The target was Rap1 GTPase-GDP dissociation stimulator 1 from Amniota, represented by a sequence that may cover only one domain of the protein. The site was a largely helical surface with two contributing loop residues, and the binder was a nanobody (VHH) of 113 residues.

Target sequence: MDNLSDTLKKLKITAADRTEGSLEGCLDCLLQALAQNNAETSEKIQGSGILQLFANLLTPQASCTAKVADIIAEVAKNEFMRIPCVDAGLISPLVQLLNSKDQEVLLQTGRALGNICYDSRKYQDIGDTFTTFKEL

Starting nanobody sequence: QVQLVESGGGLVQPGRSLRLSCAASGYTIRGSNVAWYRQAPGKQRELVASIFKGDFTVYADSVKGRFTISRDNGKNTVYLQMNSLKPEDTAVYYCNVGLKRYWGQGTQVTVSS

The predicted pose of the binder on its target:
Amino acid sequence: MDNLSDTLKKLKITAADRTEGSLEGCLDCLLQALAQNNAETSEKIQGSGILQLFANLLTPQASCTAKVADIIAEVAKNEFMRIPCVDAGLISPLVQLLNSKDQEVLLQTGRALGNICYDSRKYQDIGDTFTTFKEL
Amino acid sequence: QVQLVESGGGLVQPGRSLRLSCAASGYTIRGSNVAWYRQAPGKQRELVASIFKGDFTVYADSVKGRFTISRDNGKNTVYLQMNSLKPEDTAVYYCNVGLKRYWGQGTQVTVSS
């Protein structure tokens, strides 16, 4: 608990400064925490405000993009986190990553979008490249 | 014990179609990630198509508009419909579940005049 809170604080600073080395370690800690207790970790991630910072980290050239997409996919397993992920502005950068030639980025981005948009009719109009998903 | 059995490969002329099937046992494909990969001689295995929760799909650029991944949850089977086949589609095609955890034996697809 204290370790997770410290990780989220550090991640906010690291994401704002784009310090790649410290960022990767924080992201790994989040993935481990999500594997241990997804519901509790997702709730703390939402309460921390970090989801909006993830939108800025989802760039084609960033070394951590696949890990950020993996975290989002894990968070979006929780149905109550799907609207928070949309409200944080994650759909647009994720849709743009569907053009990635990096296989891991493509795989995790697809997984993240699939989880966020599952059973959600209001996300049907997001981007022209999101054509195979049934929402209504 | 997880088993994945691919079928439907073969030798076809350019421009023709093939439908690959992957029957899974010991693993439930509903709600999970299932993917097709391929490996041409001398190349690394590459992602071709993947289907995710809610039947959302992604495709490699080289196959977009020509290939369609789908699944039948009742038969626990995943399909790859391959249209407008080209010689560069020649490869062994592998079914994968569990995000690279479990693999089938592969089925050969050869596209040649």

All structures and binding outcomes described here came from computational prediction, and none was measured. Numbering runs sequentially along each chain and does not follow an antibody convention.

In the starting model, CDR2 residue F52 lay against target L107, G110 and R111, F56 against target L98, G110, L113 and F133, and V58 against target L106. Binder K53 rested on target Y118, near R82. From CDR3, L99 met target L107 and R111, and K100 formed a salt bridge with target E104. In the framework, L47 made a backbone hydrogen bond to target Q103, and D61 paired with target K101. Each mutant was built from, and compared with, the running best, initially this design. All mutations were in the binder.

The first mutant combined G54I and D55L in CDR2, where G54 grazed target Y118 and D55 had no persistent contact. The pair was computed to be strongly unfavorable and was discarded. The mutant could not be placed reliably on the target. Glycine permits backbone angles that a branched residue resists, so isoleucine may have distorted the loop, although the loss of aspartate could also have mattered.

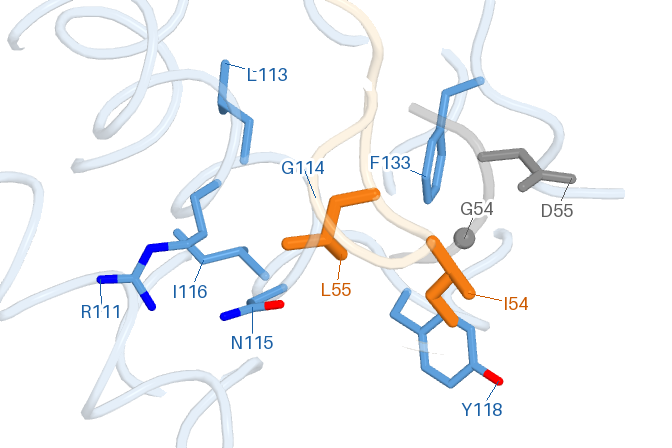
G54I and D55L laid onto the earlier pose near target R111, G114 and Y118, with old side chains in gray, new ones in orange and target residues in blue. These views use one predicted model apiece and draw its polar contacts as dashes; some don't hold up in repeat predictions, and the text doesn't count them.

F52L replaced the CDR2 ring that lay across target L107, G110 and R111. This mutation was computed to be highly unfavorable, and F52 was kept. No dependable binding geometry emerged. A helical glycine leaves a shallow opening between its larger neighbors, which a flat ring probably covered better than leucine could.

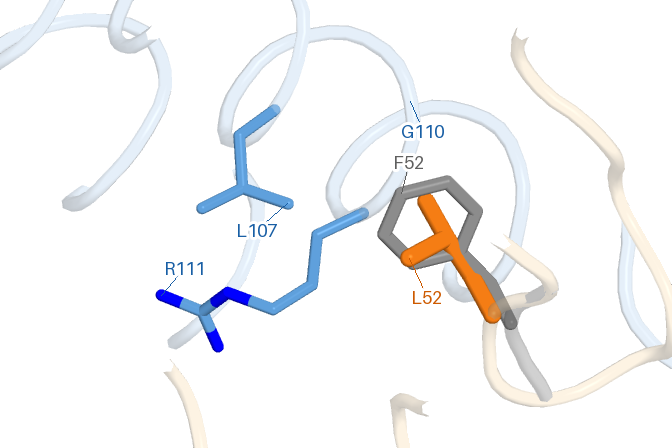
F52L laid onto the earlier pose beside target L107, G110 and R111.

F56H and Y59G altered two CDR2 aromatics: F56 sat among target L98, G110, L113 and F133, whereas Y59 only brushed target L106. The computed effect was unfavorable, leaving the running best unchanged. The mutant's position on the target was uncertain. Histidine may have been too polar for that patch, but removing Y59 could also have loosened the nanobody's own structure.

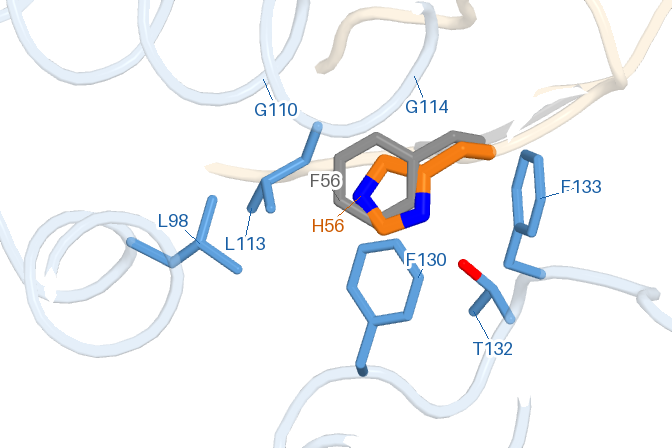
F56H laid onto the earlier pose among target L98, G110, L113 and F133.

K53S shortened the CDR2 lysine that rested on target Y118 close to the like-charged R82. It was computed to be unfavorable and was not retained. The model gave no reliable placement, so removing the possible repulsion brought no evident benefit. Lost contact with Y118 or an altered loop conformation may have been responsible.

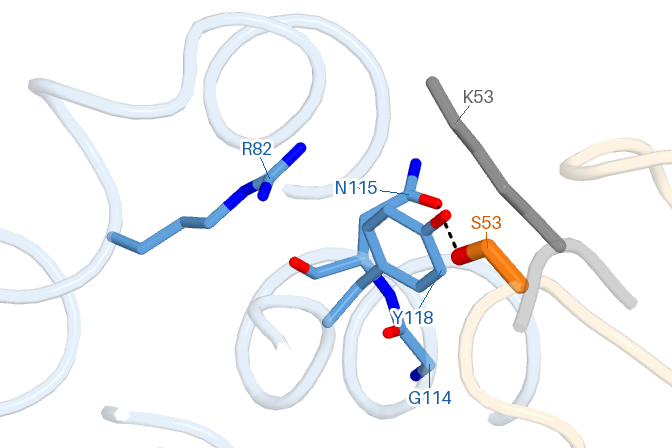
K53S with target R82, G114, N115 and Y118.

The next mutant paired G54S, at the CDR2 glycine skimming target Y118, with L99F, at the CDR3 leucine against target L107 and R111. Together they were computed to be strongly unfavorable, and both were dropped. The complex was again poorly defined. Both mutants lacking G54 were thus consistent with a need for glycine, but each carried another mutation, and here phenylalanine could have crowded the interface.

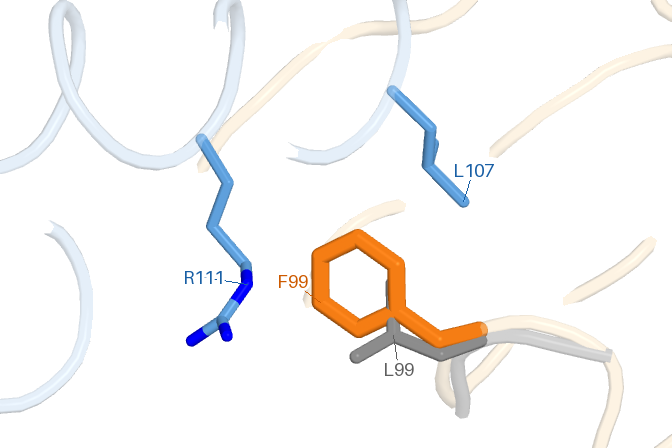
L99F laid onto the earlier pose next to target L107 and R111.

G31N added a side chain at a CDR1 position with no lasting contact, while K100R exchanged the CDR3 partner of target E104. This mutant was computed to be favorable and became the running best. N31 lay against target Y118 and formed a hydrogen bond with it, and R100 preserved the salt bridge. The added polar contact was a plausible source of the gain, although neither mutation was tested alone.

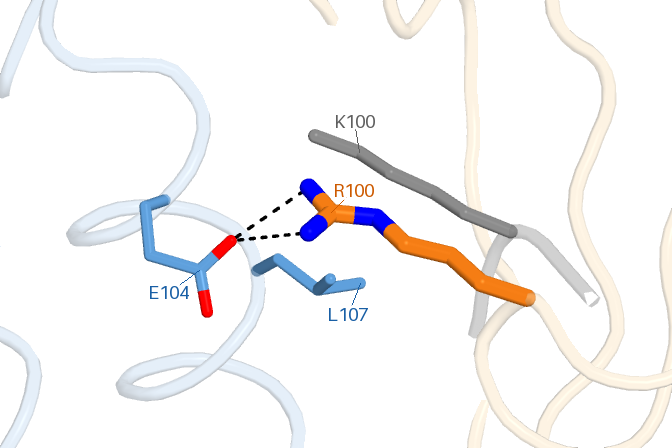
K100R with target E104 and L107.

In CDR1, N33D changed a residue lying against target R111, and V34L changed one that did not engage the target. The combination was computed to be favorable, and both mutations were carried forward. D33 remained against R111, while L34 stayed out of the interface. A negative charge beside arginine could have improved electrostatic complementarity, though no salt bridge was seen in this model; L34 might instead have helped the nanobody's internal packing.

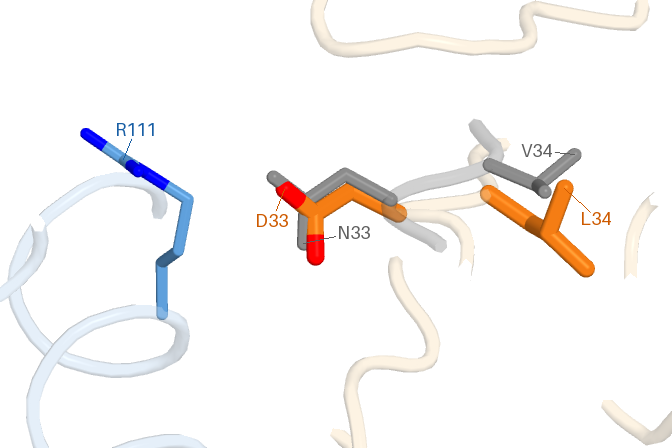
N33D and V34L with target R111.

F52L was then made in this updated background, where F52 still covered target L107, G110 and R111. The computed result was strongly unfavorable, and the running best stood. As before, the mutant had no trustworthy placement. The accumulated CDR1 and CDR3 mutations apparently could not compensate for the missing ring.

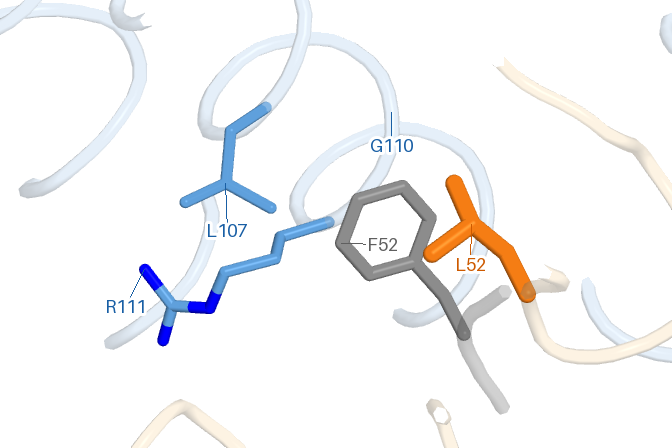
F52L with target L107, G110 and R111.

F56Y added a hydroxyl to the CDR2 ring then contacting target L98, G110, L113 and F130. Despite its small size, the mutation was computed to be highly unfavorable and was rejected. Y56 lost L98, G110 and L113, lying instead against target G114, F130, F133 and K134, and binder K64 gained a hydrogen bond to the backbone of target L136. The hydroxyl was probably hard to bury in the nonpolar patch, displacing the ring from its seat.

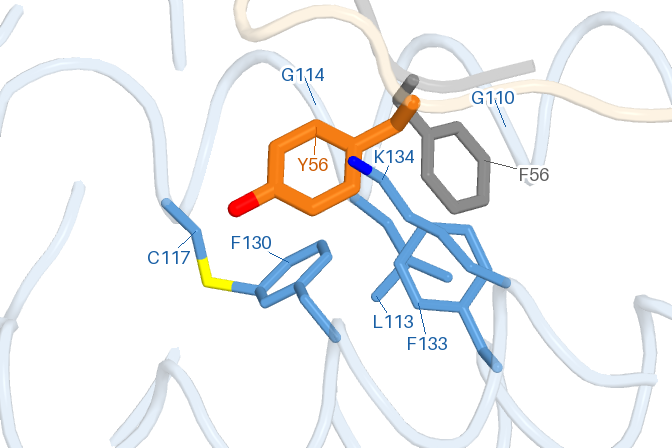
F56Y among target G110, L113, G114, F130, F133 and K134.

T57V affected a CDR2 residue without stable target contacts, and the accompanying L99N replaced the CDR3 leucine touching target L107 and R111. The pair was computed to be essentially neutral and was not adopted. V57 made no contact either. N99 kept R111 but lost L107, while binder D33 gained a salt bridge with R111. Leucine therefore seemed replaceable at position 99, perhaps because the new ion pair offset the lost nonpolar contact.

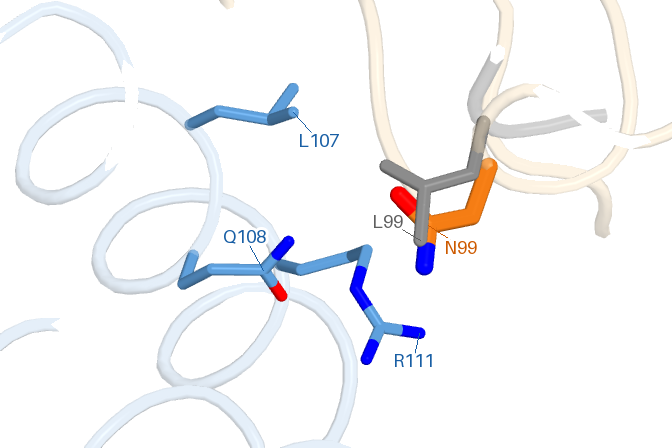
L99N with target L107, Q108 and R111.

N31G and K53G removed two side chains near target Y118: N31 in CDR1 now touched it only lightly, and K53 in CDR2 rested on it near R82. Little net change was computed, so N31 and K53 stayed. G31 had no persistent contact, G53 grazed target G114 and Y118, and binder F56 gained contact with G114. A long side chain at position 53 was evidently not essential in this background. Glycine may have allowed a loop adjustment that serine did not, but the contacts left the contrast with K53S unresolved.

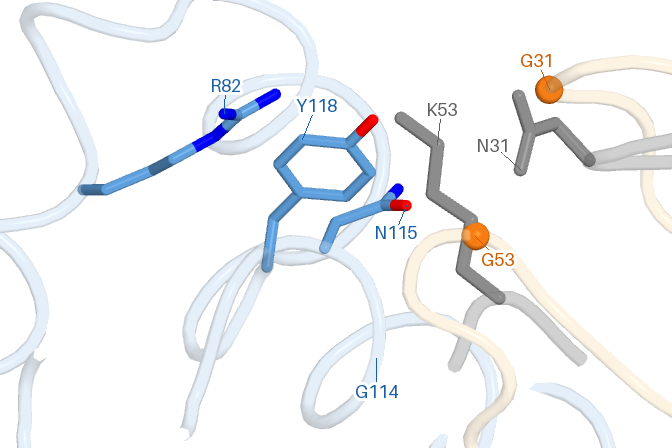
K53G and N31G with target R82, G114, N115 and Y118.

D33Q and R100L neutralized the CDR1 aspartate beside target R111 and the CDR3 arginine paired with target E104. These mutations were computed to be strongly unfavorable, and neither was kept. The nanobody adopted a different orientation, with Q33 off the target and L100 against target L106. The charges probably helped to fix the original orientation, although their separate contributions could not be distinguished.

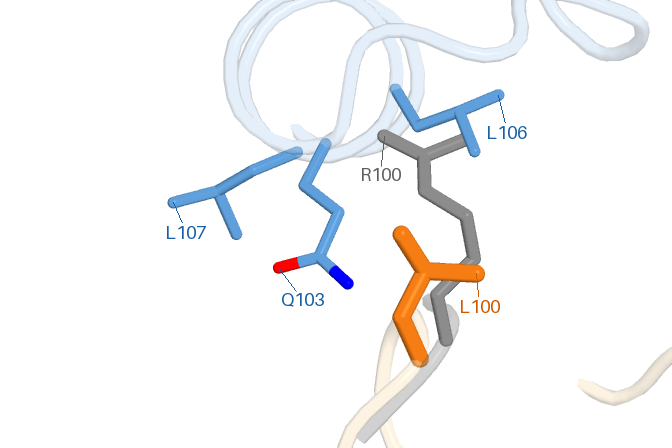
R100L with target Q103, L106 and L107, with the old binder laid onto the new pose.

N31Y enlarged the CDR1 residue at the edge of target Y118, while F56S shortened the CDR2 residue set among target L98, G110, L113 and F130. A large unfavorable effect was computed, and the mutant was set aside. No well-defined complex was obtained. Serine would have left the hydrophobic patch mostly uncovered, a likely cause, though a clash from Y31 could not be excluded.

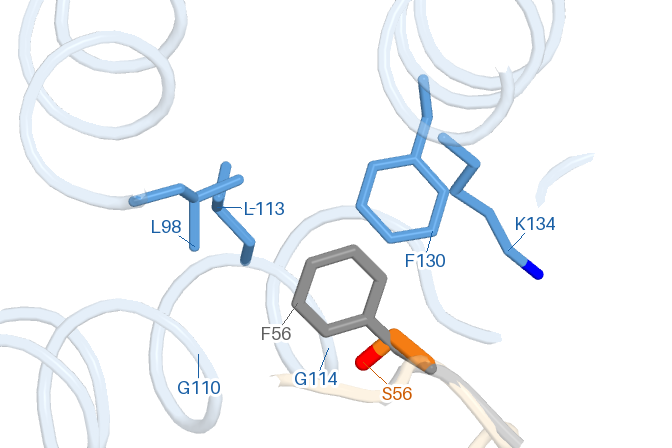
F56S laid onto the earlier pose near target L98, G110, L113 and F130.

Two CDR2 mutations conserved hydrophobic character: F56L at that same patch, and V58I against target L106. The mutant was computed to be about equivalent to the running best and did not replace it. L56 contacted target G110, L113, F130 and F133, though no longer L98, and I58 retained L106. At least alongside I58, position 56 appeared to need a well-fitting nonpolar group more than aromaticity itself.

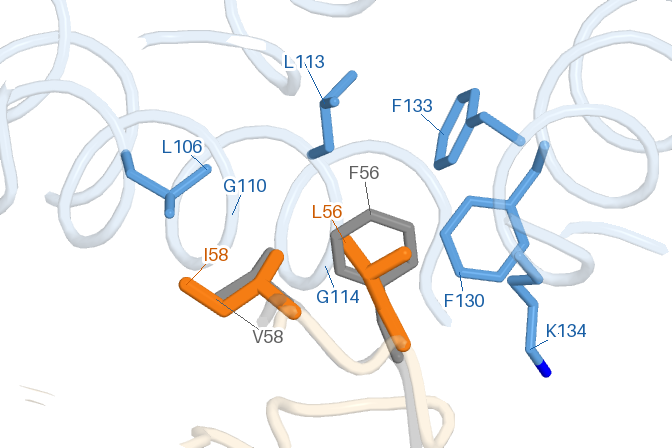
F56L and V58I with target L106, G110, L113, F130 and F133.

K53R changed the CDR2 residue on target Y118 near R82, and R100K restored the original CDR3 partner of target E104. The exchange was computed to be favorable, and this mutant became the running best. R53 remained on Y118 and close to R82, while K100 kept the salt bridge. These unchanged contacts did not explain the gain, though arginine's flat guanidinium group may have suited the tyrosine ring. The return to lysine also suggested that R100 had not been essential to the earlier improvement.

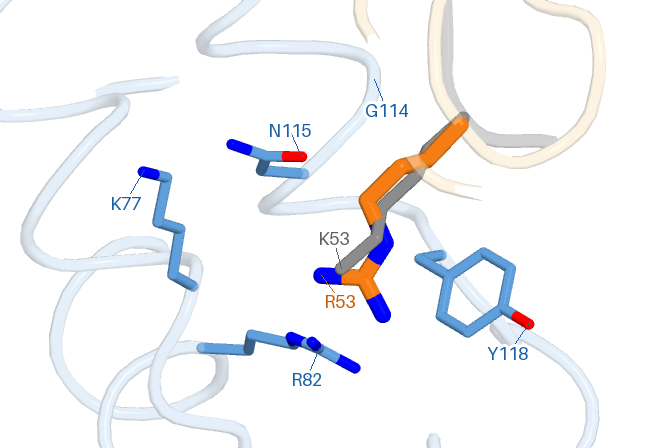
K53R with target K77, R82, N115 and Y118.

S50A and F52L were combined in CDR2, where S50 was in marginal contact with target L107 and F52 spanned L107, G110 and R111. The computed outcome was strongly unfavorable, and both were discarded. A50 still grazed L107, whereas L52 retained G110 and R111 but lost L107. Given the results for F52L alone, the loss of the ring was the likely cause, and this model suggested that leucine could not span the same surface.

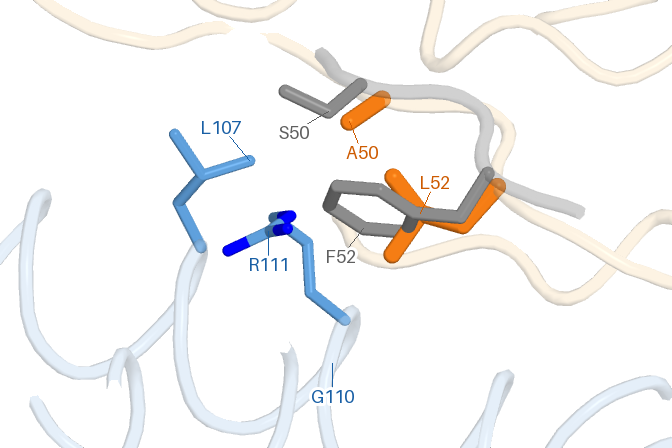
S50A and F52L with target L107, G110 and R111.

R53I replaced the CDR2 arginine on target Y118, and F56W enlarged the ring contacting target L98, G110, L113, G114 and F130. This pair was computed to be highly unfavorable, so the running best was retained. I53 still touched Y118, without the like-charge pairing with R82, while W56 kept G110, L113 and F130 but lost L98 and G114. The indole may have been too large to seat properly, or the branched isoleucine may have strained the loop.

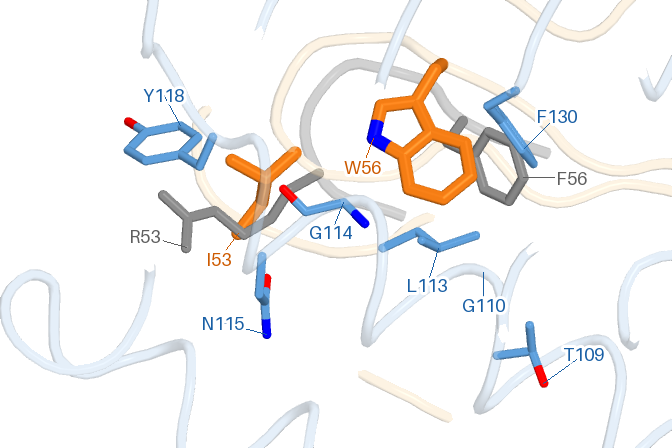
R53I and F56W with target G110, L113, G114, Y118 and F130.

S50G removed the small CDR2 side chain that brushed target L107. On its own, this mutation was computed to be favorable, and it was carried forward. G50 made no persistent contact with the target, so the benefit was presumably indirect. Removing the side chain may have spared the burial of a hydroxyl or let neighboring residues settle closer.

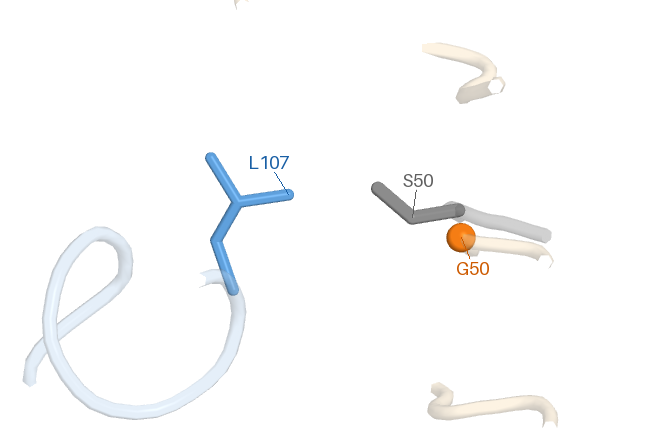
S50G with target L107.

This mutant was the best design overall, differing from the start by G31N, N33D, V34L, S50G and K53R. It was computed to be far more favorable than the starting nanobody, with a confidently predicted interface. In its model, D33 formed a salt bridge with target R111, and framework L47 lay against target L106 and L107 as well as Q103.

Final nanobody sequence: QVQLVESGGGLVQPGRSLRLSCAASGYTIRNSDLAWYRQAPGKQRELVAGIFRGDFTVYADSVKGRFTISRDNGKNTVYLQMNSLKPEDTAVYYCNVGLKRYWGQGTQVTVSS

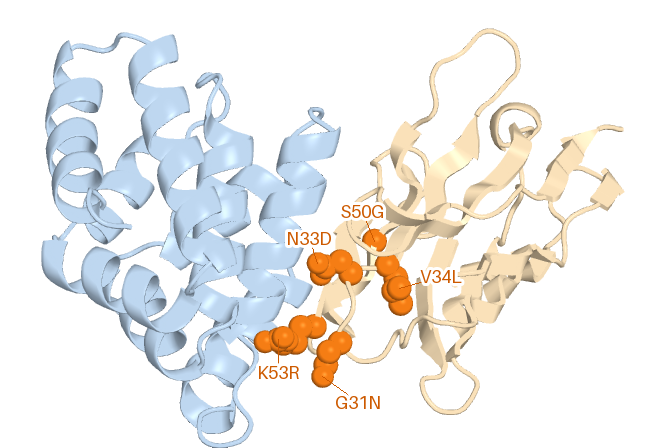
The whole final complex, with the target in pale blue, the binder in pale orange and side chains that differ from the start as orange spheres.

The predictions favored a nonpolar CDR2 center bordered by complementary charges. The clearest preference was for phenylalanine at binder position 52, across target L107, G110 and R111. Position 56 was best served by phenylalanine, or leucine alongside I58, in the patch around target L113 and F130, with valine or isoleucine at 58 covering target L106. Around this center, the favored designs placed aspartate at 33 against target R111 and lysine or arginine at 100 against target E104, while keeping the unmutated framework contacts of L47 with Q103 and D61 with K101. Glycine was preferred to serine at 50. Arginine at 53, asparagine at 31 and leucine at 34 belonged to favorable pairs without being isolated, and position 99 accepted leucine or asparagine. The single mutations to avoid were F52L, F56Y and, in the starting background, K53S. On the weaker evidence of paired mutations, the predictions also disfavored replacing G54, placing polar or oversized residues at 56, and removing the charges at 33 and 100 together.